The target is the chromosome partition protein from Streptococcus dysgalactiae, possibly only one domain of it.
Target sequence: MKESFKTNIEHSYDENYMEEVVRQTLALSNEKGNLMIEYDSLINKGHKLSVPVERNELAEYNLQDLKQIVKDLQSSRR
Starting antibody Fv, VH and VL, with each chain numbered sequentially from its first residue: VH: EVQLQQSGAELVKPGASVKLSCTASGFSSIPQSMHWVKQRPEQGLEWIGRINLDQDITKYDPKFQGKATITADTSSNSAYLQLSSLTSEDTAVYYCSRADYNEYQEYWGQGTLVTVSA VL: DIQMTQSPSSLSASLGGKVTITCKASQDISNYLAWYQHKPGKGPRLLIHYADTLLPGIPSRFSGSGSGRDYSFSISNLEPEDIATYYCLQTYDGRTFGGGTKLEIK

The two are predicted to dock like this:
């Protein structure tokens, strides 16, 4: 299950399709993770933020809202 | 004007259930979770849980799992706290709270007193 | 689950003096730590978030510091309005209040 699914095994699977689903899922997870790291970094540099948010709640925002929060934070101190 | 308005005081019998409400108005567009907090004079403040309105995701302090149920109705901008199987330990003031993203402020409701008495 | 140990449970201090309150988390909470003031008959008031960042409008005589598991909160130049109970709150995973510190001015 790590990297791919084979078409010849697939009664229920298309190996190329499942590879792409896994790749896209990992890319989305990494983008949120990178935004959360950027969030923490900006806070530590003294950027002004709206009120406190539970750290683990950041992952519950949809990607668009999280991007907007980080963008606002990037511009808040400058 | 940003505010949270909570439902009125409750006097209830042991073993019953109660449902408290908290209605938000004037908050900014990026949603912030609604939190519920229990306050007993000698026990301090205890976080009960929160609800993320965009994802309809709840999280509870383990001490309140099974006791508390948090729900929301986005059409009325309201959140609810239901407390089940009430005992004298549930006698407290219950607050809702929510931050406003644009105002850099955290808002609290006025509190709802629940009294559990035989 | 994250536990918060707040010390002391009560303090008595003189006007114009300084007090310090500490909180210790059961794990690293990466500065996701807030400080609240709570007066009877009112809702809690958020003073500091991210361990050391004052909210707008909060006087600079309030301060916070710390990292990892260990955090401190101080009030300098104490005023009568500072009579309250103070709480830390971790905001790393869920929320957990400390036990509170009741401040009296003698």
């Amino acid at each position: 299950m790590k990297e791919s699914f084979k078409t010849n095994i697939e009664h229920s699977y298309d190996e190329n399709y499942m590879e792409e689903v896994v790749r896209q899922t990992l890319a989305l997870s990494n983008e949120k993770g990178n935004l959360m790291i950027e969030y923490d970094s900006l806070i530590n540099k003294g950027h002004k933020l709206s009120v406190p948010v539970e750290r683990n709640e950041l992952a519950e925002y949809n990607l668009q809202d999280l991007k907007q929060i980080v963008k606002d934070l990037q511009s808040s101190r400058r | 004007e940003v505010q949270l308005q909570q439902s009125g005081a409750e006097l209830v019998k042991p073993g019953a259930s109660v449902k408290l409400s908290c209605t938000a108005s004037g908050f900014s567009s990026i949603p912030q979770s609604m939190h519920w907090v229990k306050q007993r004079p000698e026990q301090g403040l205890e976080w009960i849980g929160r609800i993320n309105l965009d994802q309809d995701i709840t999280k509870y302090d383990p001490k309140f799992q099974g006791k508390a149920t948090i729900t929301a109705d986005t059409s009325s901008n309201s959140a609810y706290l239901q407390l089940s199987s009430l005992t004298s330990e549930d006698t407290a003031v219950y607050y809702c709270s929510r931050a406003d993203y644009n105002e850099y402020q955290e808002y609290w409701g006025q509190g709802t007193l629940v009294t559990v008495s035989a | 689950d994250i536990q918060m140990t707040q010390s002391p449970s009560s303090l008595s201090a003189s006007l114009g003096g300084k007090v310090t309150i500490t909180c210790k988390a059961s794990q690293d909470i990466s500065n996701y730590l807030a400080w609240y003031q709570h007066k009877p008959g009112k809702g809690p008031r958020l003073l500091i978030h991210y361990a050391d960042t004052l909210l707008p409008g909060i006087p600079s005589r309030f301060s916070g510091s710390g990292s990892g598991r260990d955090y401190s909160f101080s009030i300098s130049n104490l005023e009568p309005e500072d009579i309250a109970t103070y709480y830390c709150l971790q905001t790393y995973d869920g929320r957990t209040f400390g036990g509170g510190t009741k401040l009296e001015i003698k």
All structures here are computed, and every change in binding is a model's score of a predicted interface, not a measurement.

The starting design is the first baseline, and the first variant carries one substitution, VL Y50M in CDR-L2. Tyr50 hydrogen-bonds to the target's Tyr39 and packs against the target's Ile43 and Leu49. The variant ranks about the same, so the baseline stays. Met50 keeps only the packing on Ile43, and VH Ile30 loses its contact with the target's Gln68. Methionine has no hydroxyl to replace the lost hydrogen bond, but its greasy side chain probably still suits Ile43.

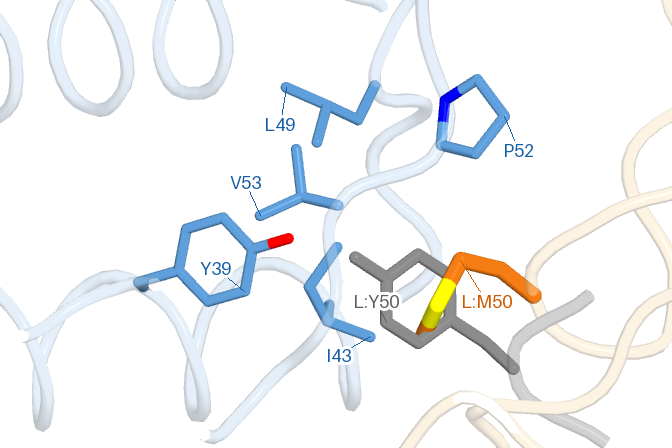
VL Y50M with the old side chain in gray, the new one in orange and the target's Tyr39, Ile43, Leu49, Pro52 and Val53 in blue. Throughout, dashed lines are the polar contacts of just the one model drawn; the text goes by what most predictions agree on, which may be fewer bonds.

The next variant combines VH Y104E + Q105L, both in CDR-H3. In the baseline Tyr104 packs on the target's Ser50, while Gln105 only grazes Val51. The pair is predicted to bind worse and is not kept. The model gives no dependable placement for the variant, so its new contacts can't be read. One possible reason is that Glu104 adds negative charge near a target surface already rich in acidic residues, though the pair does not separate its effect from that of Leu105.

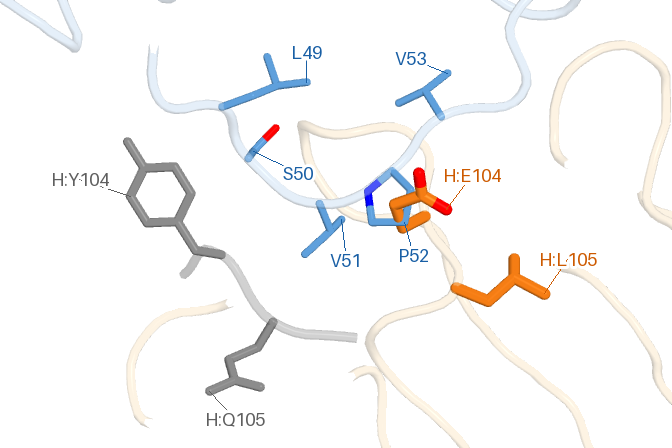
VH Y104E + Q105L laid onto the earlier design's pose, with the target's Leu49, Ser50, Val51, Pro52 and Val53.

Now one substitution falls in each chain: VH R50E in CDR-H2 and VL Y32S in CDR-L1. Arg50 forms salt bridges with the target's Glu54 and Glu60 and packs on Glu57. Tyr32 packs on the target's Tyr39 and Arg55 and hydrogen-bonds to Asp40. This variant ranks worse, and the baseline is unchanged. Its predicted pose is too uncertain to interpret, but reversing the charge at position 50 would set a glutamate against a cluster of glutamates, which likely contributes. What Ser32 does remains open.

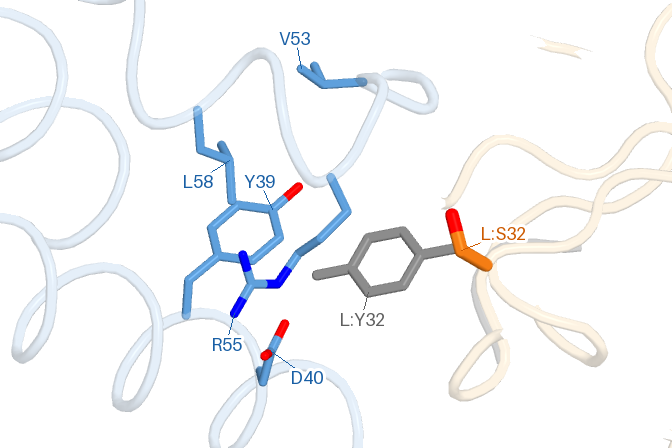
VL Y32S laid onto the earlier design's pose, with the target's Tyr39, Asp40, Val53, Arg55 and Leu58.

VH S33Q + VL Y92E changes CDR-H1 and CDR-L3. Ser33 hydrogen-bonds to the target's Glu57. Tyr92 packs on the target's Arg55, and its backbone pairs with the backbone of Asn56. The variant is predicted to bind more weakly, so it is dropped. No trustworthy pose comes with it, and charge alone offers no explanation, since a glutamate near Arg55 might have been expected to help.

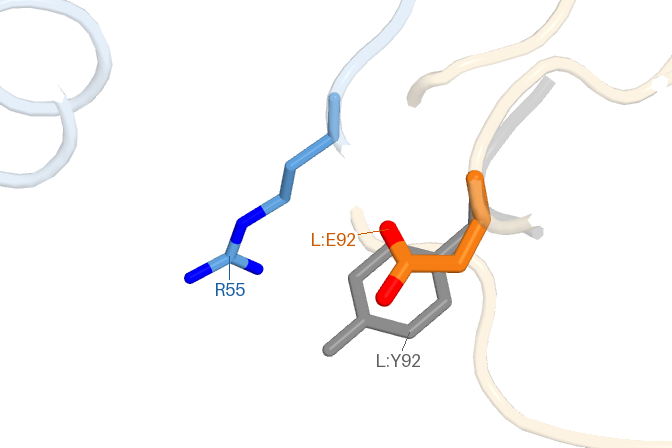
VL Y92E beside the target's Arg55.

The following variant, VL Y32L + Y50I, replaces two light-chain tyrosines with aliphatic residues. Tyr32 has the contacts with Tyr39, Arg55 and Asp40 described above, and Tyr50 those with Tyr39, Ile43 and Leu49. The result ranks worse, and the baseline stands. The model does not settle on a pose. Both substitutions remove a hydroxyl and an aromatic ring, which may cost polar contacts, yet Y50M alone made little difference, so the loss can't be pinned on position 50.

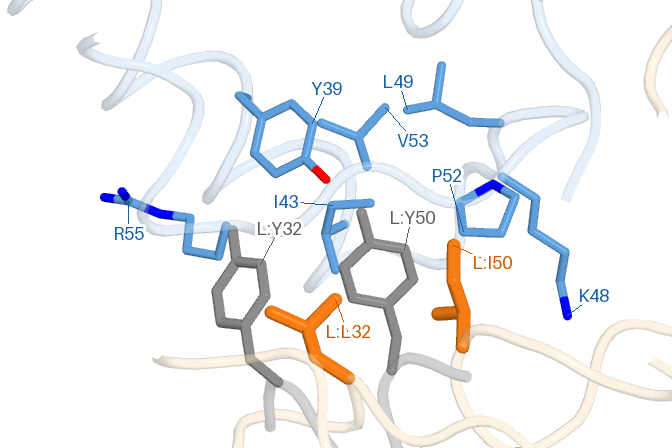
VL Y50I and Y32L, with the target's Tyr39, Ile43, Lys48, Leu49, Pro52, Val53 and Arg55.

VH P31S + VL G94L comes next, in CDR-H1 and CDR-L3. Pro31 lies at the edge of the contact, just touching the target's Tyr61 and Asp65, while the backbone of Gly94 hydrogen-bonds to Glu54. This variant is predicted to bind better and becomes the new baseline. Ser31 keeps the same light touch, and Leu94 makes only slight contact with Asn56. Elsewhere, VH Gln32 gains a hydrogen bond to the backbone of Pro52, VL Thr91 packs on Glu54 instead of pairing with Arg55, and VL Tyr92 gives up its packing on Arg55 but keeps a backbone hydrogen bond to Asn56. The direct contacts of the two new residues do not explain the gain, and neither can claim it alone.

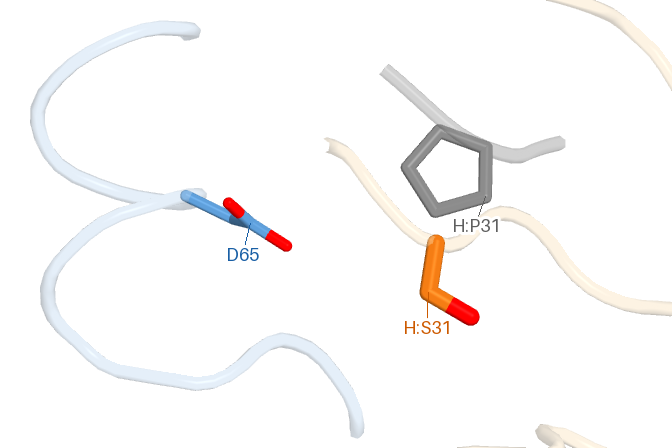
VH P31S near the target's Asp65.

From this baseline, VH Y101F + Y104N alters CDR-H3. Tyr101 packs on the target's Val51, Ile69 and Asp72 and hydrogen-bonds to Asp72; Tyr104 packs on Ser50. The variant ranks worse and is set aside. Locally it looks healthy: Phe101 packs on Val51, Val53, Tyr61 and Ile69, and Asn104 both packs on Ser50 and hydrogen-bonds to it. Farther off, VH Gln32 loses its bond to the backbone of Pro52 and VL Tyr92 its backbone bond to Asn56. Those losses may matter, but the contacts do not settle the question.

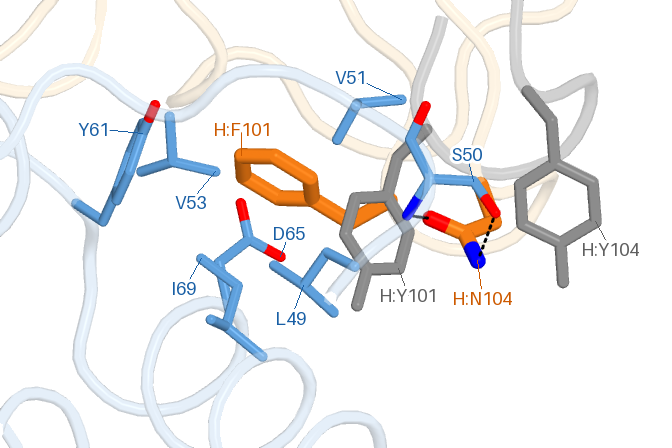
VH Y101F + Y104N, with the target's Leu49, Ser50, Val51, Val53, Tyr61, Asp65 and Ile69.

VH S31P + Y101R restores the starting proline in CDR-H1 and puts an arginine in CDR-H3. Ser31 grazes Tyr61 and Asp65, and Tyr101 has the contacts just described. The pair is predicted to bind more weakly, leaving the baseline in place. Its pose is unreliable. A charged side chain is probably a poor exchange for an aromatic one against Val51 and Ile69, although the returned proline could also contribute.

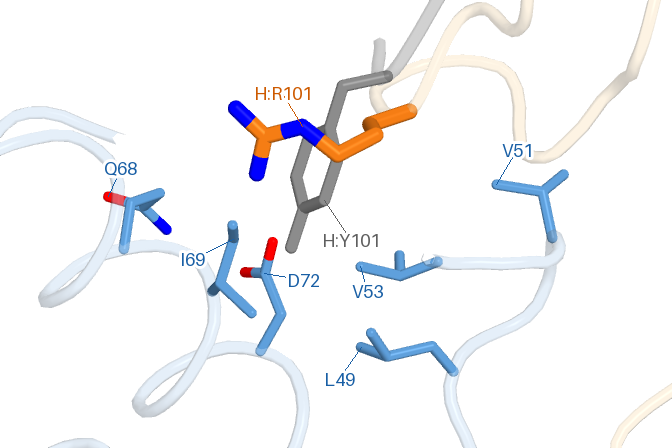
VH Y101R, with the target's Leu49, Val51, Val53, Gln68, Ile69 and Asp72.

Position 101 changes again in VH Y101V + VL D52S. Tyr101 still packs on Val51, Ile69 and Asp72, and Asp52, in CDR-L2, forms a salt bridge with the target's Lys48. The variant ranks worse, and nothing is carried forward. No clear pose emerges to show the new contacts. Serine has no charge with which to hold Lys48, and valine is smaller than tyrosine; either could plausibly weaken the interface.

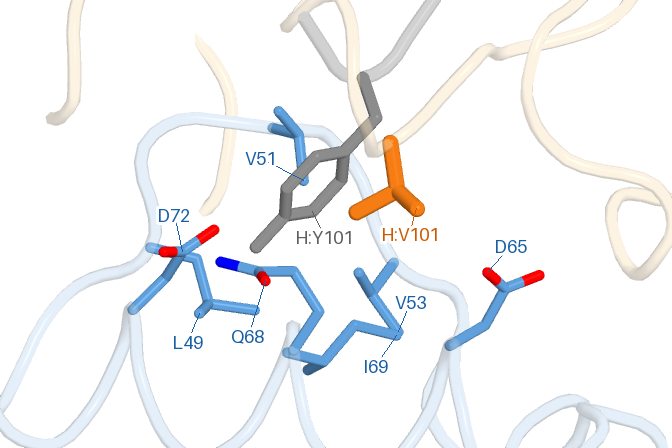
VH Y101V, with the target's Leu49, Val51, Val53, Asp65, Gln68, Ile69 and Asp72.

VL D52S + L94G pairs the same CDR-L2 substitution with a return to the starting glycine in CDR-L3. Asp52 holds Lys48, and Leu94 brushes Asn56. Predicted binding is worse, so the baseline keeps both residues. Ser52 finds no lasting partner on the target, Gly94 has only a faint contact with Glu54, and VL Tyr92 loses its backbone hydrogen bond to Asn56. The missing salt bridge is a likely cost, but the share owed to Gly94 is unknown.

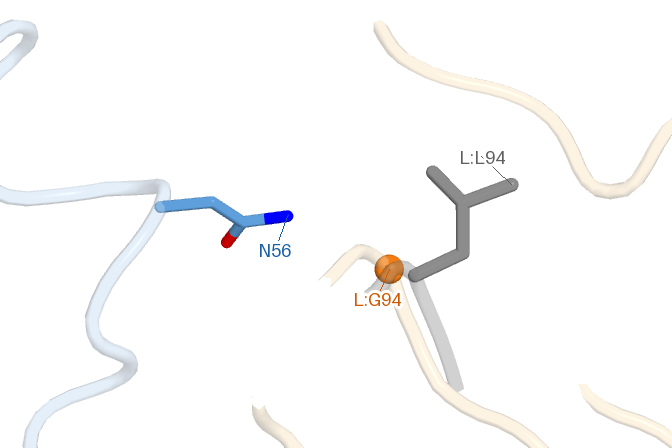
VL L94G beside the target's Asn56.

The next variant is VH S31P + Q105L. Both residues it replaces are peripheral: Ser31 grazes Tyr61 and Asp65, and Gln105 grazes Val51. It ranks far worse and is rejected. The predicted placement is too doubtful to show what the new residues touch, and such small starting contacts do not account for so large a drop.

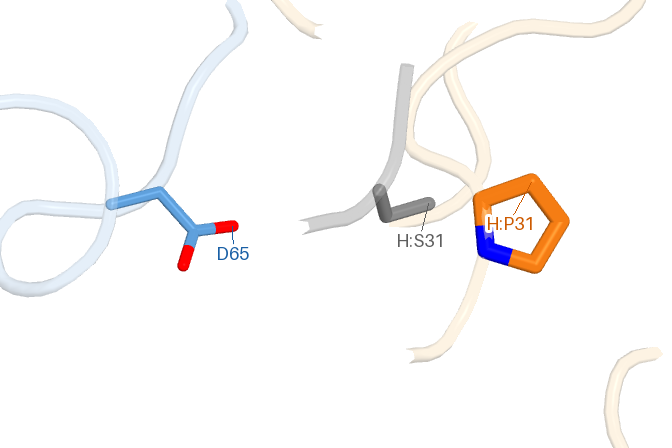
VH S31P laid onto the earlier design's pose, with the target's Asp65.

VH S33K + VL Y92S returns to two positions seen earlier. Ser33 hydrogen-bonds to Glu57, and Tyr92 now reaches Asn56 through its backbone. This variant is predicted to bind far more weakly, and the baseline holds. Again there is no pose worth reading. Lysine's charge should be attractive beside Glu57, so its greater bulk is a more plausible problem, as it may be for glutamine at the same position. Ser92 could share the blame.

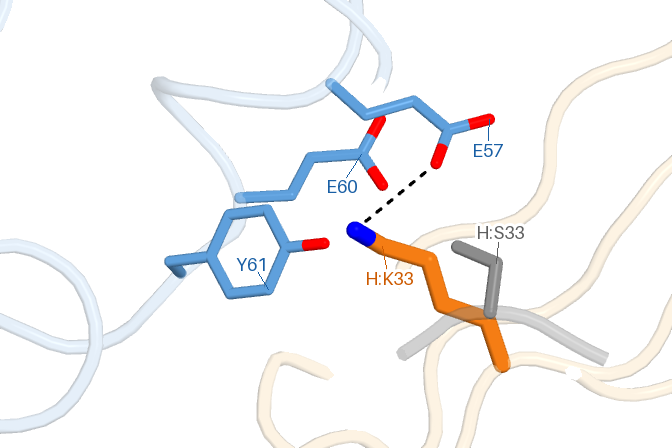
VH S33K, with the target's Glu57, Glu60 and Tyr61.

VH S29T + Y104W makes two side chains larger, one in CDR-H1 and one in CDR-H3. Ser29 lightly touches Asp65, and Tyr104 packs on Ser50. The variant ranks worse and goes no further. Thr29 has no lasting contact, and Trp104 merely skims Ser50 and Val51. VH Ala99 gains packing on Val51, but VH Gln32 loses its hydrogen bond to the backbone of Pro52 and VL His49 its packing on Pro52. The added size seems to buy little direct contact.

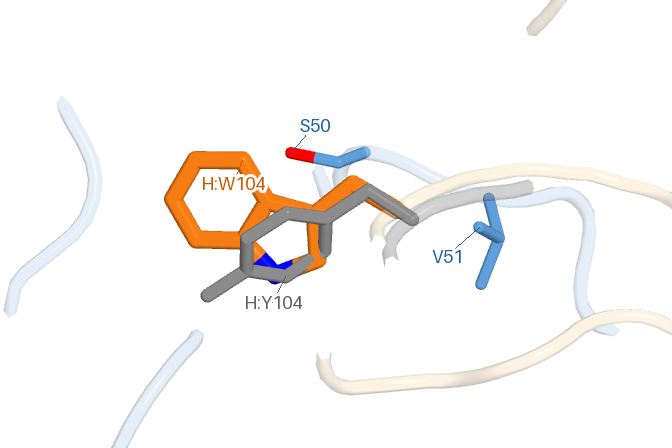
VH Y104W, with the target's Ser50 and Val51.

Next, VH Y101F + VL Y32Q. Tyr101 packs on Val51, Ile69 and Asp72 and hydrogen-bonds to Asp72, while Tyr32 packs on Arg55. This variant is predicted to bind more tightly and becomes the baseline. Phe101 gives up Asp72 and packs on Val51, Tyr61 and Ile69; Gln32 only brushes Ile43. VH Ser33 now packs on Glu57, VH His35 hydrogen-bonds to Glu57, and VH Asp54 no longer sits near the like-charged Asp65. A fully nonpolar ring plausibly suits the greasy contacts at 101, but the pair does not isolate its effect from that of Gln32.

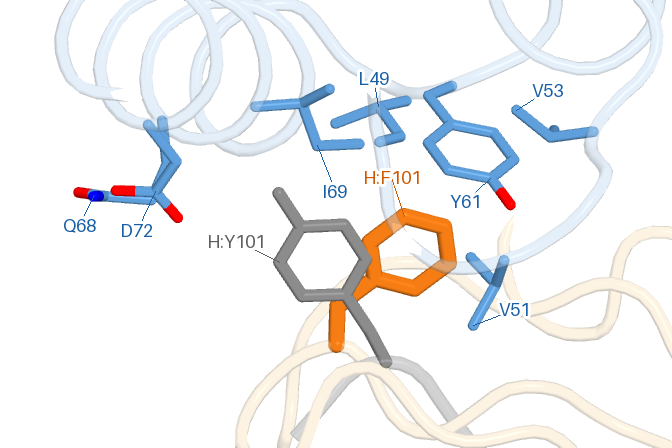
VH Y101F, with the target's Leu49, Val51, Val53, Tyr61, Gln68, Ile69 and Asp72.

VH F101V stands alone, so its result belongs to one position. Phe101 packs on Val51, Tyr61 and Ile69. The variant ranks worse, and phenylalanine stays. Val101 reaches only Ile69, while VL Tyr50 gains a hydrogen bond to Tyr39 and VL Leu55 loses its packing on Ser50. The smaller side chain probably covers too little of the greasy surface.

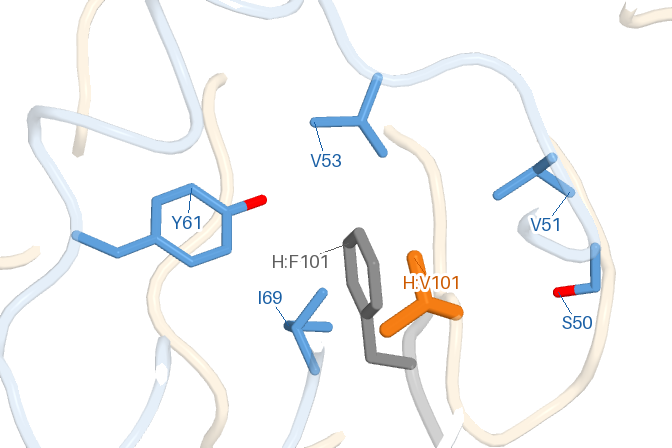
VH F101V, with the target's Ser50, Val51, Val53, Tyr61 and Ile69.

Another single substitution follows, VH Y104K. Tyr104 forms a backbone hydrogen bond to Ser50, and it also packs on and hydrogen-bonds to Asp72. The variant is predicted to bind better and is the new baseline. Lys104 packs on Ser50, VL His49 regains Pro52, and VL Leu55 loses Ser50. A positive charge may be welcome near so many acidic residues, although no salt bridge appears for it.

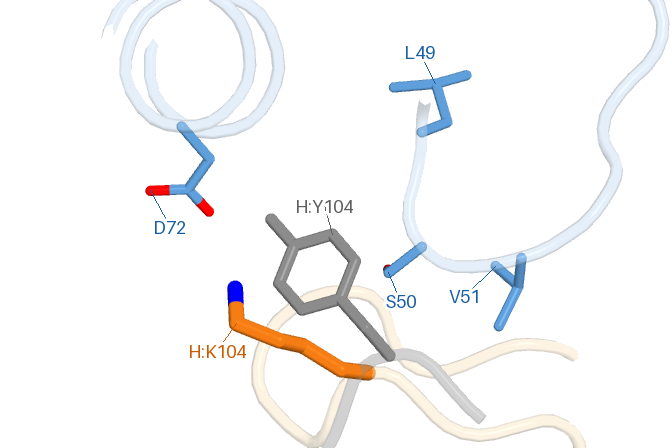
VH Y104K, with the target's Leu49, Ser50, Val51 and Asp72.

VH I30T changes a CDR-H1 residue that has no lasting contact with the target in this baseline. It ranks far worse, so Ile30 remains. Thr30 makes no lasting contact either, and nearby VH Ser31 even gains a hydrogen bond to Asn62. The contacts leave this large loss unexplained.

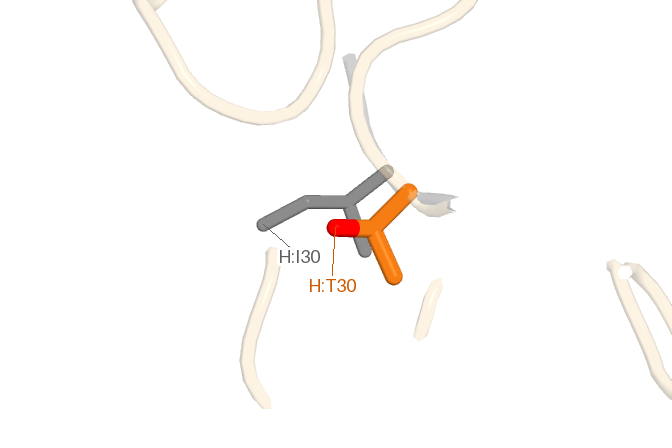
VH I30T, with no target residue close enough to be drawn.

VL Q32Y restores the starting tyrosine in CDR-L1, where Gln32 barely meets Val53. The variant is predicted to bind far worse, and the baseline stays. Tyr32 does pack on Arg55, and VL Thr91 gains contacts with Glu54 and Arg55. But in CDR-H1, Ser29 loses its hydrogen bond to Asp65, Ser31 its packing on Asn62 and Gln32 its packing on Tyr61. Those distant losses may outweigh the local gain.

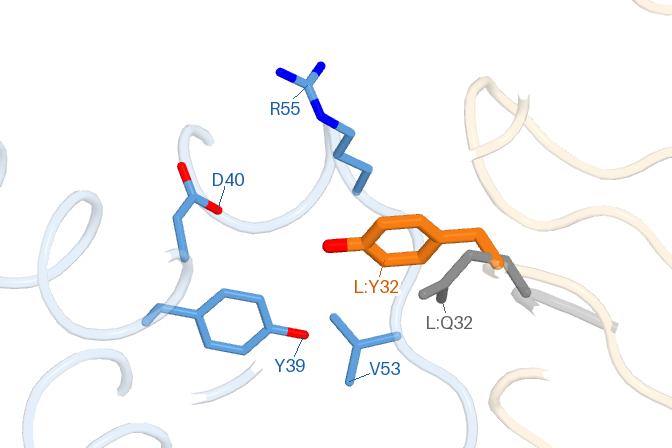
VL Q32Y, with the target's Tyr39, Asp40, Val53 and Arg55.

The overall best is therefore the Y104K variant, which differs from the start by VH P31S + Y101F + Y104K and VL Y32Q + G94L. It ranks far better than the starting design, and its predicted interface is held with moderate confidence.
Final design, VH and VL: VH: EVQLQQSGAELVKPGASVKLSCTASGFSSISQSMHWVKQRPEQGLEWIGRINLDQDITKYDPKFQGKATITADTSSNSAYLQLSSLTSEDTAVYYCSRADFNEKQEYWGQGTLVTVSA VL: DIQMTQSPSSLSASLGGKVTITCKASQDISNQLAWYQHKPGKGPRLLIHYADTLLPGIPSRFSGSGSGRDYSFSISNLEPEDIATYYCLQTYDLRTFGGGTKLEIK

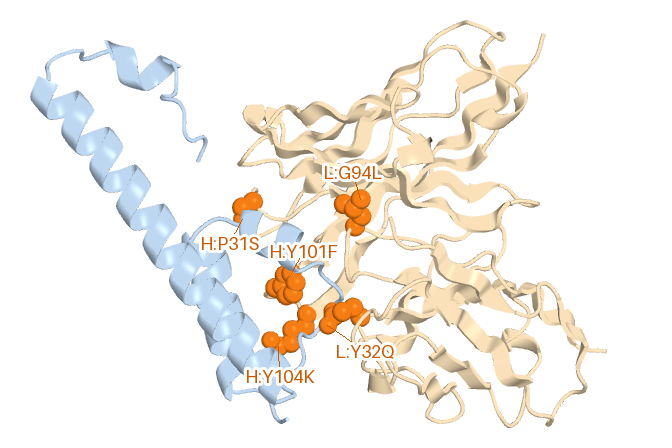
The whole final complex, with the target in pale blue, the binder in pale orange and the side chains that differ from the start as orange spheres.

What this target wants, as far as the predictions go, is a greasy center ringed by well-placed charge. At VH 101 they favor a large aromatic side chain over Leu49, Val51, Val53, Tyr61 and Ile69. Valine falls short there on its own, and arginine fares poorly in a pair. Around that center the target is strongly acidic. VH Arg50 answers Glu54 and Glu60, and the one variant that reverses its charge ranks worse, though it also changes VL Tyr32. Lysine is favored over tyrosine at VH 104, whereas glutamate, asparagine and tryptophan there all appear in losing pairs. On the light chain the need is opposite: VL Asp52 pairs with Lys48, and both variants that replace it with serine rank worse, each with a second substitution.

VH Ser33 is best kept small and polar beside Glu57, since glutamine and lysine both come with losses, though always alongside a change at VL Tyr92. Glutamine at VL 32 is clearly favored over tyrosine in the final setting, and Ile30 in VH should stay even though its contacts don't say why. VL Tyr50 tolerates methionine, at least in the starting design. Serine at VH 31 and leucine at VL 94 arrive together in a better variant, and later pairs that undo either one rank worse, so keeping both is the safer choice. Above all, the predictions advise against placing acidic side chains toward Glu54, Glu57 and Glu60, shrinking the aromatic at VH 101, or judging a substitution by its local contacts alone.